User: The target is UPF0122 protein IAB59_05715, from the Terrabacteria group.

Target sequence: MEELVYYTILYDIYGSLLTEKQKDYFEEYYFKNLSLSELANKYNISRNAIHKQIKETIKRLENYEDNLHLAKKNEMLENIITNISDEELKRKLQEVISL

Starting binder: SPRPGGQPLSEEQREAVRAHIEELFRQLIDASRSRGDDEIVRRLEAIRAAFRAGSAEVMAELDAVERVIAPALKKKLKRTKRLYRALQQ

Modelled complex:
């Protein structure tokens, strides 16, 4: 899986567990495509400090997934749901993924 | 290590992101159909067609459908928007 796609999935699941600063840096870097230099200027800290914060944020997201497996579980449920013809059961399982 | 932001996606990466956006549309349409949300299905199908055609209206249409889509599907729609925005870079 391409890394941007994967980090978007992890952020959708675990992003609310990050600090506001971690969320701001992550979103601006990956979703708004600001460079490390642009972020450093915006927040008045070094490029290395921004890069370190983003790397620590990625590590935190990956540690959540390594322990909780919610992204993997949702992927498995989506594969199961694909083969279900019962629309009410499918809707119920889709609600589980949404939690 | 993670890919740094501010770097353009390679053509290979762009194709992988497009393929995932296609899968997200499939899941959103399937879920909306299962909920009986026929108007939402029709709008999502139109947005997917616009996406395939390279239309400039895709983001505006994603924004509009997000306001009315079932709450259970909003995260998946937001992920679709984020990935689409990344393709526009």
């Amino acid at each position: 899986m391409e890394e941007l796609v994967y980090y978007t999935i992890l952020y959708d699941i675990y992003g609310s567990l990050l600090t506001e600063k971690q969320k701001d840096y992550f979103e601006e870097y990956y979703f708004k495509n600001l460079s490390l230099s642009e972020l450093a200027n915006k927040y008045n800290i070094s490029r290395n400090a921004i890069h370190k914060q983003i790397k620590e944020t990625i590590k935190r997201l990956e540690n959540y997934e390594d322990n909780l497996h919610l992204a993997k579980k949702n992927e498995m449920l989506e594969n199961i749901i694909t083969n279900i013809s019962d629309e009410e059961l499918k809707r119920k399982l889709q609600e589980v993924i949404s939690l | 290590s993670p890919r740094p932001g501010g770097q353009p996606l390679s053509e290979e990466q762009r194709e992988a992101v497009r393929a995932h956006i296609e899968e997200l549309f499939r899941q959103l349409i399937d879920a909306s159909r299962s909920r009986g949300d026929d108007e939402i299905v029709r709008r999502l199908e139109a947005i997917r067609a616009a996406f395939r055609a390279g239309s400039a209206e895709v983001m505006a249409e994603l924004d509009a459908v997000e306001r009315v889509i079932a709450p259970a599907l909003k995260k998946k729609l937001k992920r679709t928007k984020r990935l689409y925005r990344a393709l526009q870079q």

Every structure here, and every gain, loss or lack of change, is computed rather than measured.

What does P4R do to the binder, whose loop residue P4 rests against target Y29?

Model: It is predicted to strengthen binding, and this candidate becomes the parent for further changes. R4 lies against target Y30 and N33 and hydrogen-bonds to the Y30 backbone, which proline cannot do. The binder loop also trades a backbone bond to target Y29 for one to N33, so the benefit may come partly from rearrangement once proline is gone.

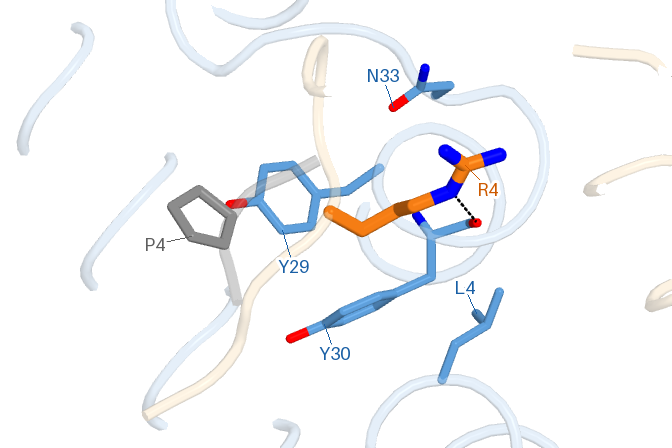
P4R beside target L4, Y29, Y30 and N33, with the old side chain gray, the new one orange and target residues blue. Here and below, any dashes link polar atoms that lie close in one sampled model; the text follows the consensus of the predictions, so the two can differ.

User: Binder Q27, in helix 1, touches target E78. What about Q27K?

Model: This candidate is less likely to bind, by the model. K27 forms a salt bridge with E78, but binder R26 and A31 lose their contacts with target T82 and Q94. Those losses may outweigh the new charge pair.

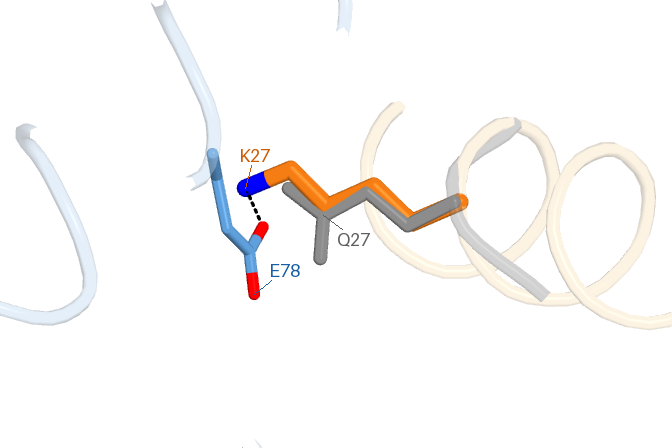
Q27K next to target E78.

User: And R4Y with H20W? R4 meets target Y30 and N33, while H20 sits against target V5.

Model: The pair is predicted to weaken binding greatly. W20 reaches target V5 and I9, but Y4 only grazes the target, and the loop's hydrogen bonds to target Y30 and N33 disappear. A loosened loop is a plausible cause, though tryptophan's bulk could also contribute.

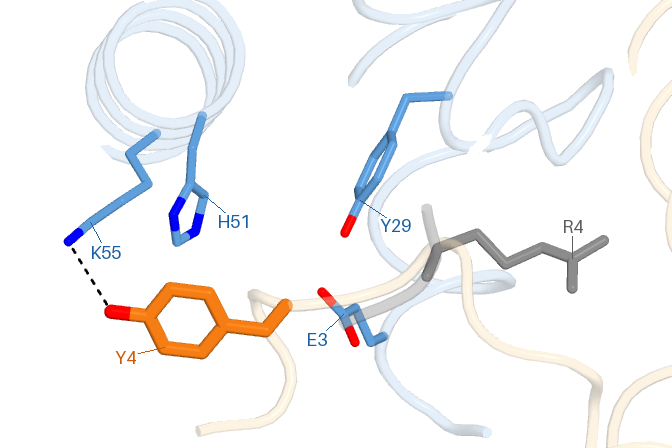
R4Y near target E3, Y29, H51 and K55, with the old binder overlaid on the new pose.

User: What happens with G5S, at a loop glycine whose backbone can bond to that of target Y29?

Model: It is predicted to diminish binding. S5 makes a backbone hydrogen bond to Y29, but binder Q7 loses its own to target N33. Glycine may allow a loop shape that residues with side chains adopt less easily.

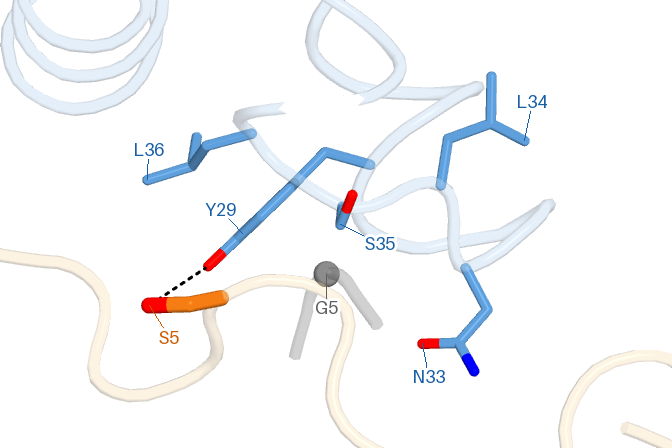
G5S with target Y29, N33, L34, S35 and L36.

User: Binder A16 touches target E2, and L83 in helix 4 touches target V5 and T8. How do A16R and L83I fare?

Model: Together they are predicted to weaken binding. I83 keeps both contacts, and R16 forms a salt bridge with E2. Among other shifts, binder R4 gains a bridge to target E3, while binder Q13 and Q7 lose hydrogen bonds to target E2 and N33. The new charge pairs may simply displace useful interactions.

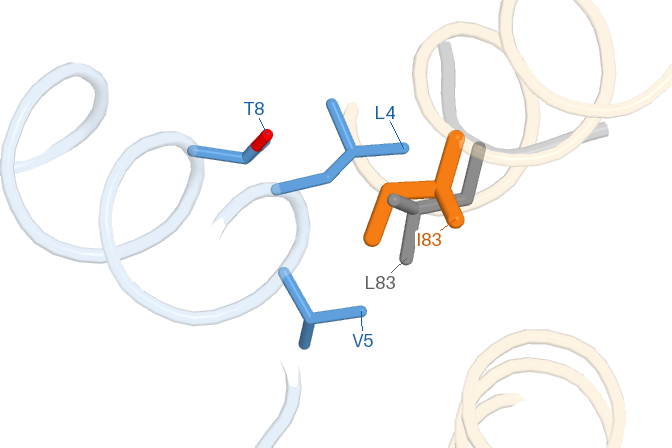
L83I beside target L4, V5 and T8.

User: In helix 4, A72 and A86 hardly reach target S98 and L4, respectively. What about A72F with A86V?

Model: These changes are predicted to boost binding, and both join P4R in the new parent. F72 lies across target Q94, E95 and S98, and V86 meets target F31. Larger nonpolar side chains probably fill space that alanine leaves open, since even polar residues offer carbon atoms to rest on. Their separate contributions are unknown.

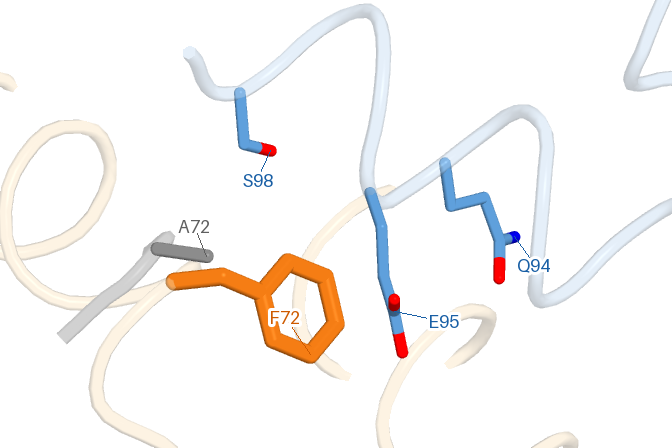
A72F with target Q94, E95 and S98.

User: Binder R4 now rests on target Y29 and Y30. R82 contacts target Y11 and F31 and forms a salt bridge with D12. What do R4F and R82L do?

Model: The candidate is far less likely to bind, by the model. F4 retains only Y29, and L82 only F31. Losing the charge pair with D12 is a likely cost, though the loop change may share the blame.

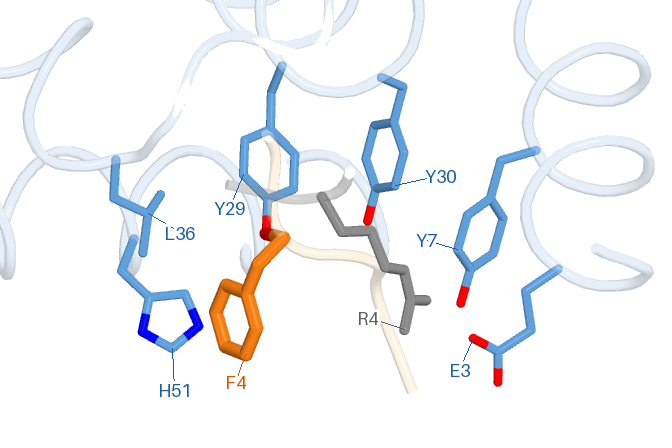
R4F among target E3, Y7, Y29, Y30, L36 and H51.

User: Suppose that same arginine changes through R82I, along with A16L, where alanine touches target E2?

Model: That is predicted to diminish binding sharply. L16 still touches E2 and I82 keeps target F31, but its links to target Y11 and D12 are gone, and extra packing by binder P2 and R79 does not compensate. Both nonpolar replacements suggest that position 82 needs arginine's reach and charge, although neither appears alone.

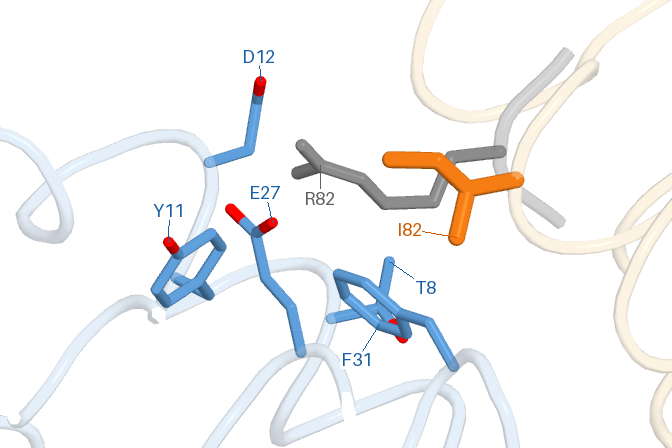
R82I facing target T8, Y11, D12, E27 and F31.

User: Binder S34 hydrogen-bonds to target E87, and F72 covers target Q94, E95 and S98. How about S34H with F72H?

Model: The two histidines are predicted to weaken binding. H34 keeps the E87 bond and touches target K90, which loses its salt bridge with binder D30. H72 gains a backbone bond to S98 but leaves Q94. Either the broken bridge or the smaller, more polar ring at 72 could be responsible.

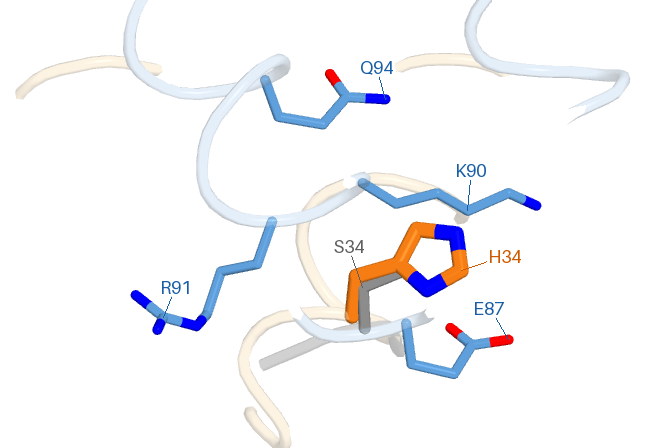
S34H near target E87, K90, R91 and Q94.

User: What of L9F with S34A? Loop residue L9 only brushes target L4, and S34 has that bond to target E87.

Model: By the model, this candidate is less likely to bind. F9 settles against L4, while A34 gives up the hydrogen bond and touches target K90 and R91. These contacts alone do not reveal which change is costly.

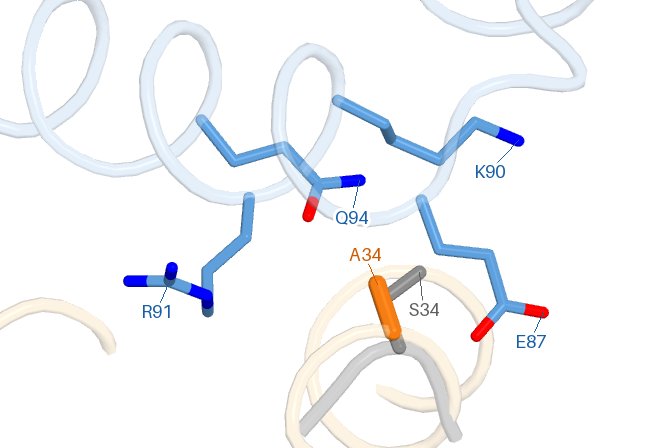
S34A beside target E87, K90, R91 and Q94.

User: Binder Q7 makes only a glancing contact with target N33. Does Q7E matter?

Model: Predicted binding is about the same, so the parent keeps Q7. E7 hydrogen-bonds to N33 through its backbone, an interaction that does not require the added charge.

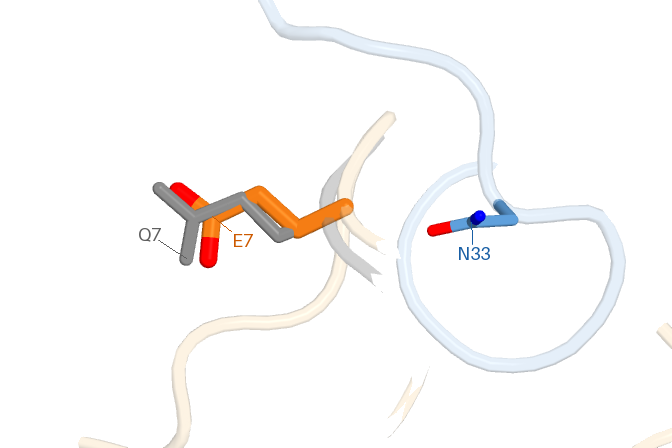
Q7E next to target N33.

User: And R4S with F72S? R4 lies on target Y29 and Y30, and F72 on target Q94, E95 and S98.

Model: This combination is predicted to diminish binding. S4 hydrogen-bonds to target Y30 and N33, but S72 scarcely reaches S98. Binder R26 also loses target T82, and binder R35 loses target R91 and E95. The phenyl ring may help seat this whole side of the binder.

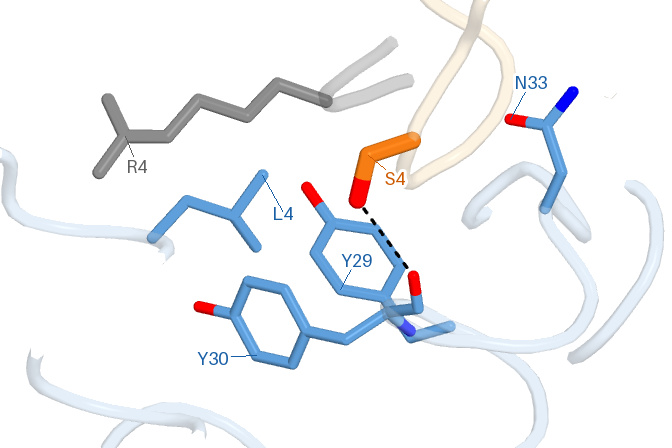
R4S near target L4, Y29, Y30 and N33, with the old binder overlaid on the new pose.

User: Binder G5 skims target Y29 and L34 through L36. D30 has a salt bridge to target K90 and a hydrogen bond to Q94. What follows from G5H and D30L?

Model: They make the binder less likely to bind, by the model. H5 bonds to the Y29 backbone and rests on target Y29 and Y30, but L30 loses both polar interactions and makes little contact in return. That loss, or reduced loop flexibility, may explain the result.

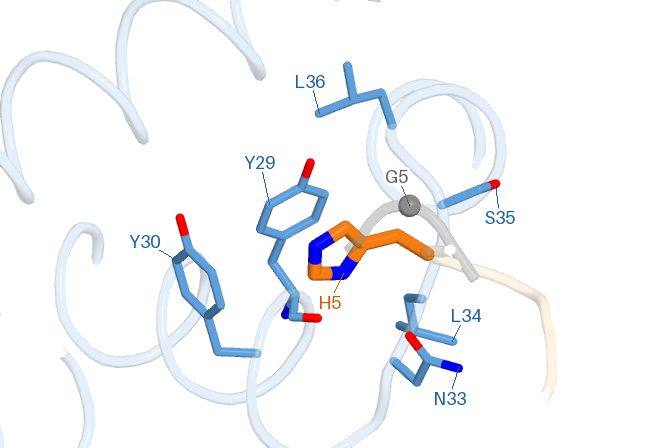
G5H among target Y29, Y30, N33, L34, S35 and L36.

User: What about M59Q, at a helix 3 position with no lasting target contact?

Model: It leaves predicted binding essentially unchanged and is not carried forward. Q59 also makes no stable contact, which probably explains the indifference.

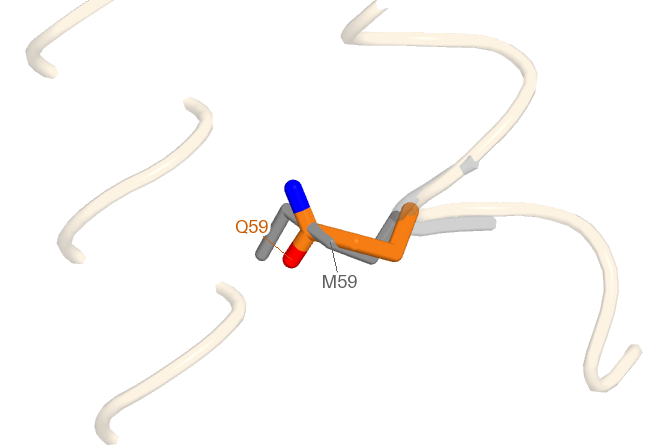
M59Q, with no target residue close enough to draw.

User: How does S34A do alone, given serine's hydrogen bond to target E87?

Model: The candidate is about as likely to bind as the parent, by the model, and S34 stays. A34 again touches target K90 and R91, perhaps offsetting the lost bond. This points to L9F, alone or in combination, as the liability in the earlier pair.

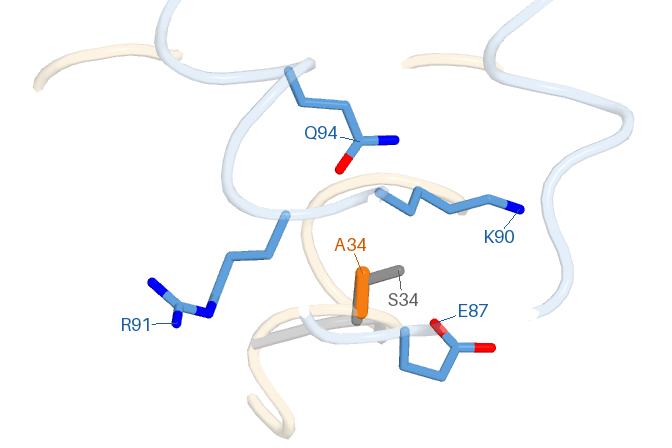
S34A with target E87, K90, R91 and Q94.

User: Binder G6 sits at the fringe of target N33, L34 and S35. What does G6S do?

Model: It has no clear effect on predicted binding, so the parent stands. S6 hydrogen-bonds to target N33 and E38, and binder Q7 meets target Y29. Exposed hydrogen bonds may gain little because they replace bonds to water.

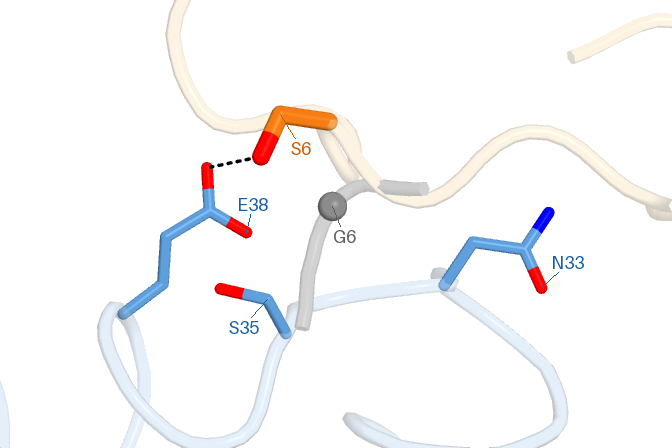
G6S near target N33, S35 and E38, with the old binder overlaid on the new pose.

User: Binder Q13 hydrogen-bonds to target E2, and R79 forms a salt bridge with target D12. What about Q13F with R79E?

Model: These are predicted to weaken binding severely. The binder cannot be placed reliably on the target, so no new contacts can be described. Glutamate would be expected to repel D12, and a phenyl ring cannot replace glutamine's hydrogen bond, so both may hurt.

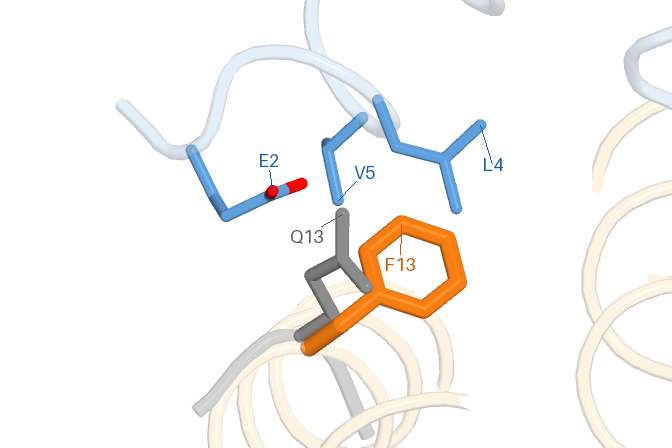
Q13F near target E2, L4 and V5, with the variant overlaid on the parent's pose.

User: How do R4K and G6T fare? R4 rests on target Y29 and Y30, while G6 lightly touches target N33 through S35.

Model: Predicted binding holds roughly level, and neither change is kept. K4 has no persistent contact, while T6 leans on target S35. Either threonine compensates, or arginine's particular contacts matter less than having a flexible, positively charged residue there.

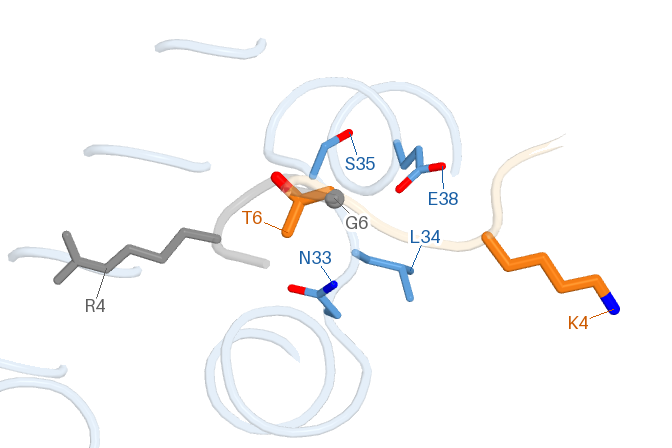
R4K and G6T near target N33, L34, S35 and E38, with the old binder overlaid on the new pose.

User: Binder L83 touches target T8, and Q89 touches target K32 and bonds to the F31 backbone. What happens with L83G and Q89G?

Model: The candidate is much less likely to bind, by the model, and no dependable bound arrangement emerges. Glycine removes both side chains and, at 83, may also destabilize helix 4, though the two changes cannot be judged separately.

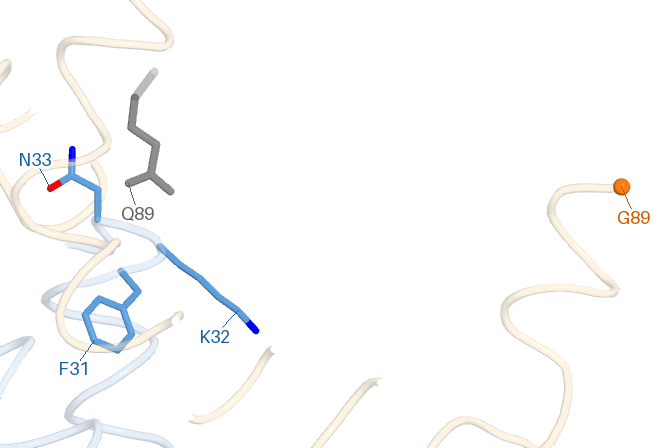
Q89G near target F31, K32 and N33, with the variant overlaid on the parent's pose.

User: Which design comes out best overall?

Model: It is the parent carrying P4R, A72F and A86V. By the model it is far more likely to bind than the starting binder, and its interface is predicted with confidence.

Final sequence: SPRRGGQPLSEEQREAVRAHIEELFRQLIDASRSRGDDEIVRRLEAIRAAFRAGSAEVMAELDAVERVIAPFLKKKLKRTKRLYRVLQQ

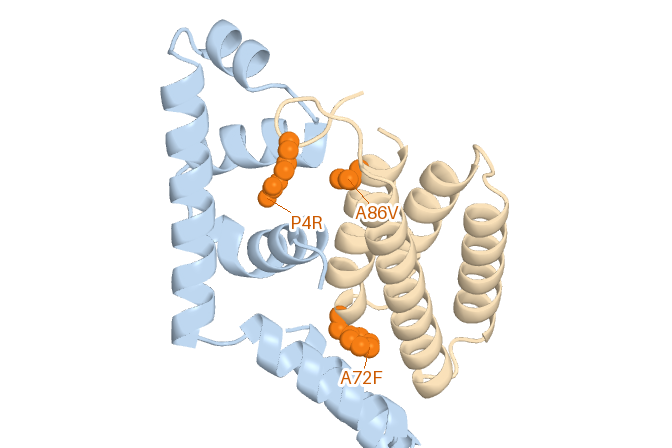
The whole final complex, with the target pale blue, the binder pale orange and side chains that differ from the start as orange spheres.

User: What does this target want from a binder?

Model: The predictions favor positive charge along binder helix 4, where R79 and R82 pair with target D12 and K76 pairs with target E78. They also favor nonpolar packing from that helix: F72 across target Q94, E95 and S98, L83 on target T8, and V86 on target F31.

Helix 1 supplies polar partners, with binder Q13, R26, D30 and R35 meeting target E2, T82, K90 and E95, respectively. In the binder's opening loop, the predictions favor glycine at 5 and arginine at 4, with lysine tolerated alongside T6. Binder positions 6, 7, 34 and 59 accept modest substitutions.

The changes to avoid are aromatic rings at binder positions 4 and 9, loss of charge at 30, 79 or 82, smaller polar residues at 72, and glycine at 83 and 89, although these warnings all come from paired changes. An added salt bridge or hydrogen bond does not by itself improve predicted binding, especially when existing contacts are lost along the way.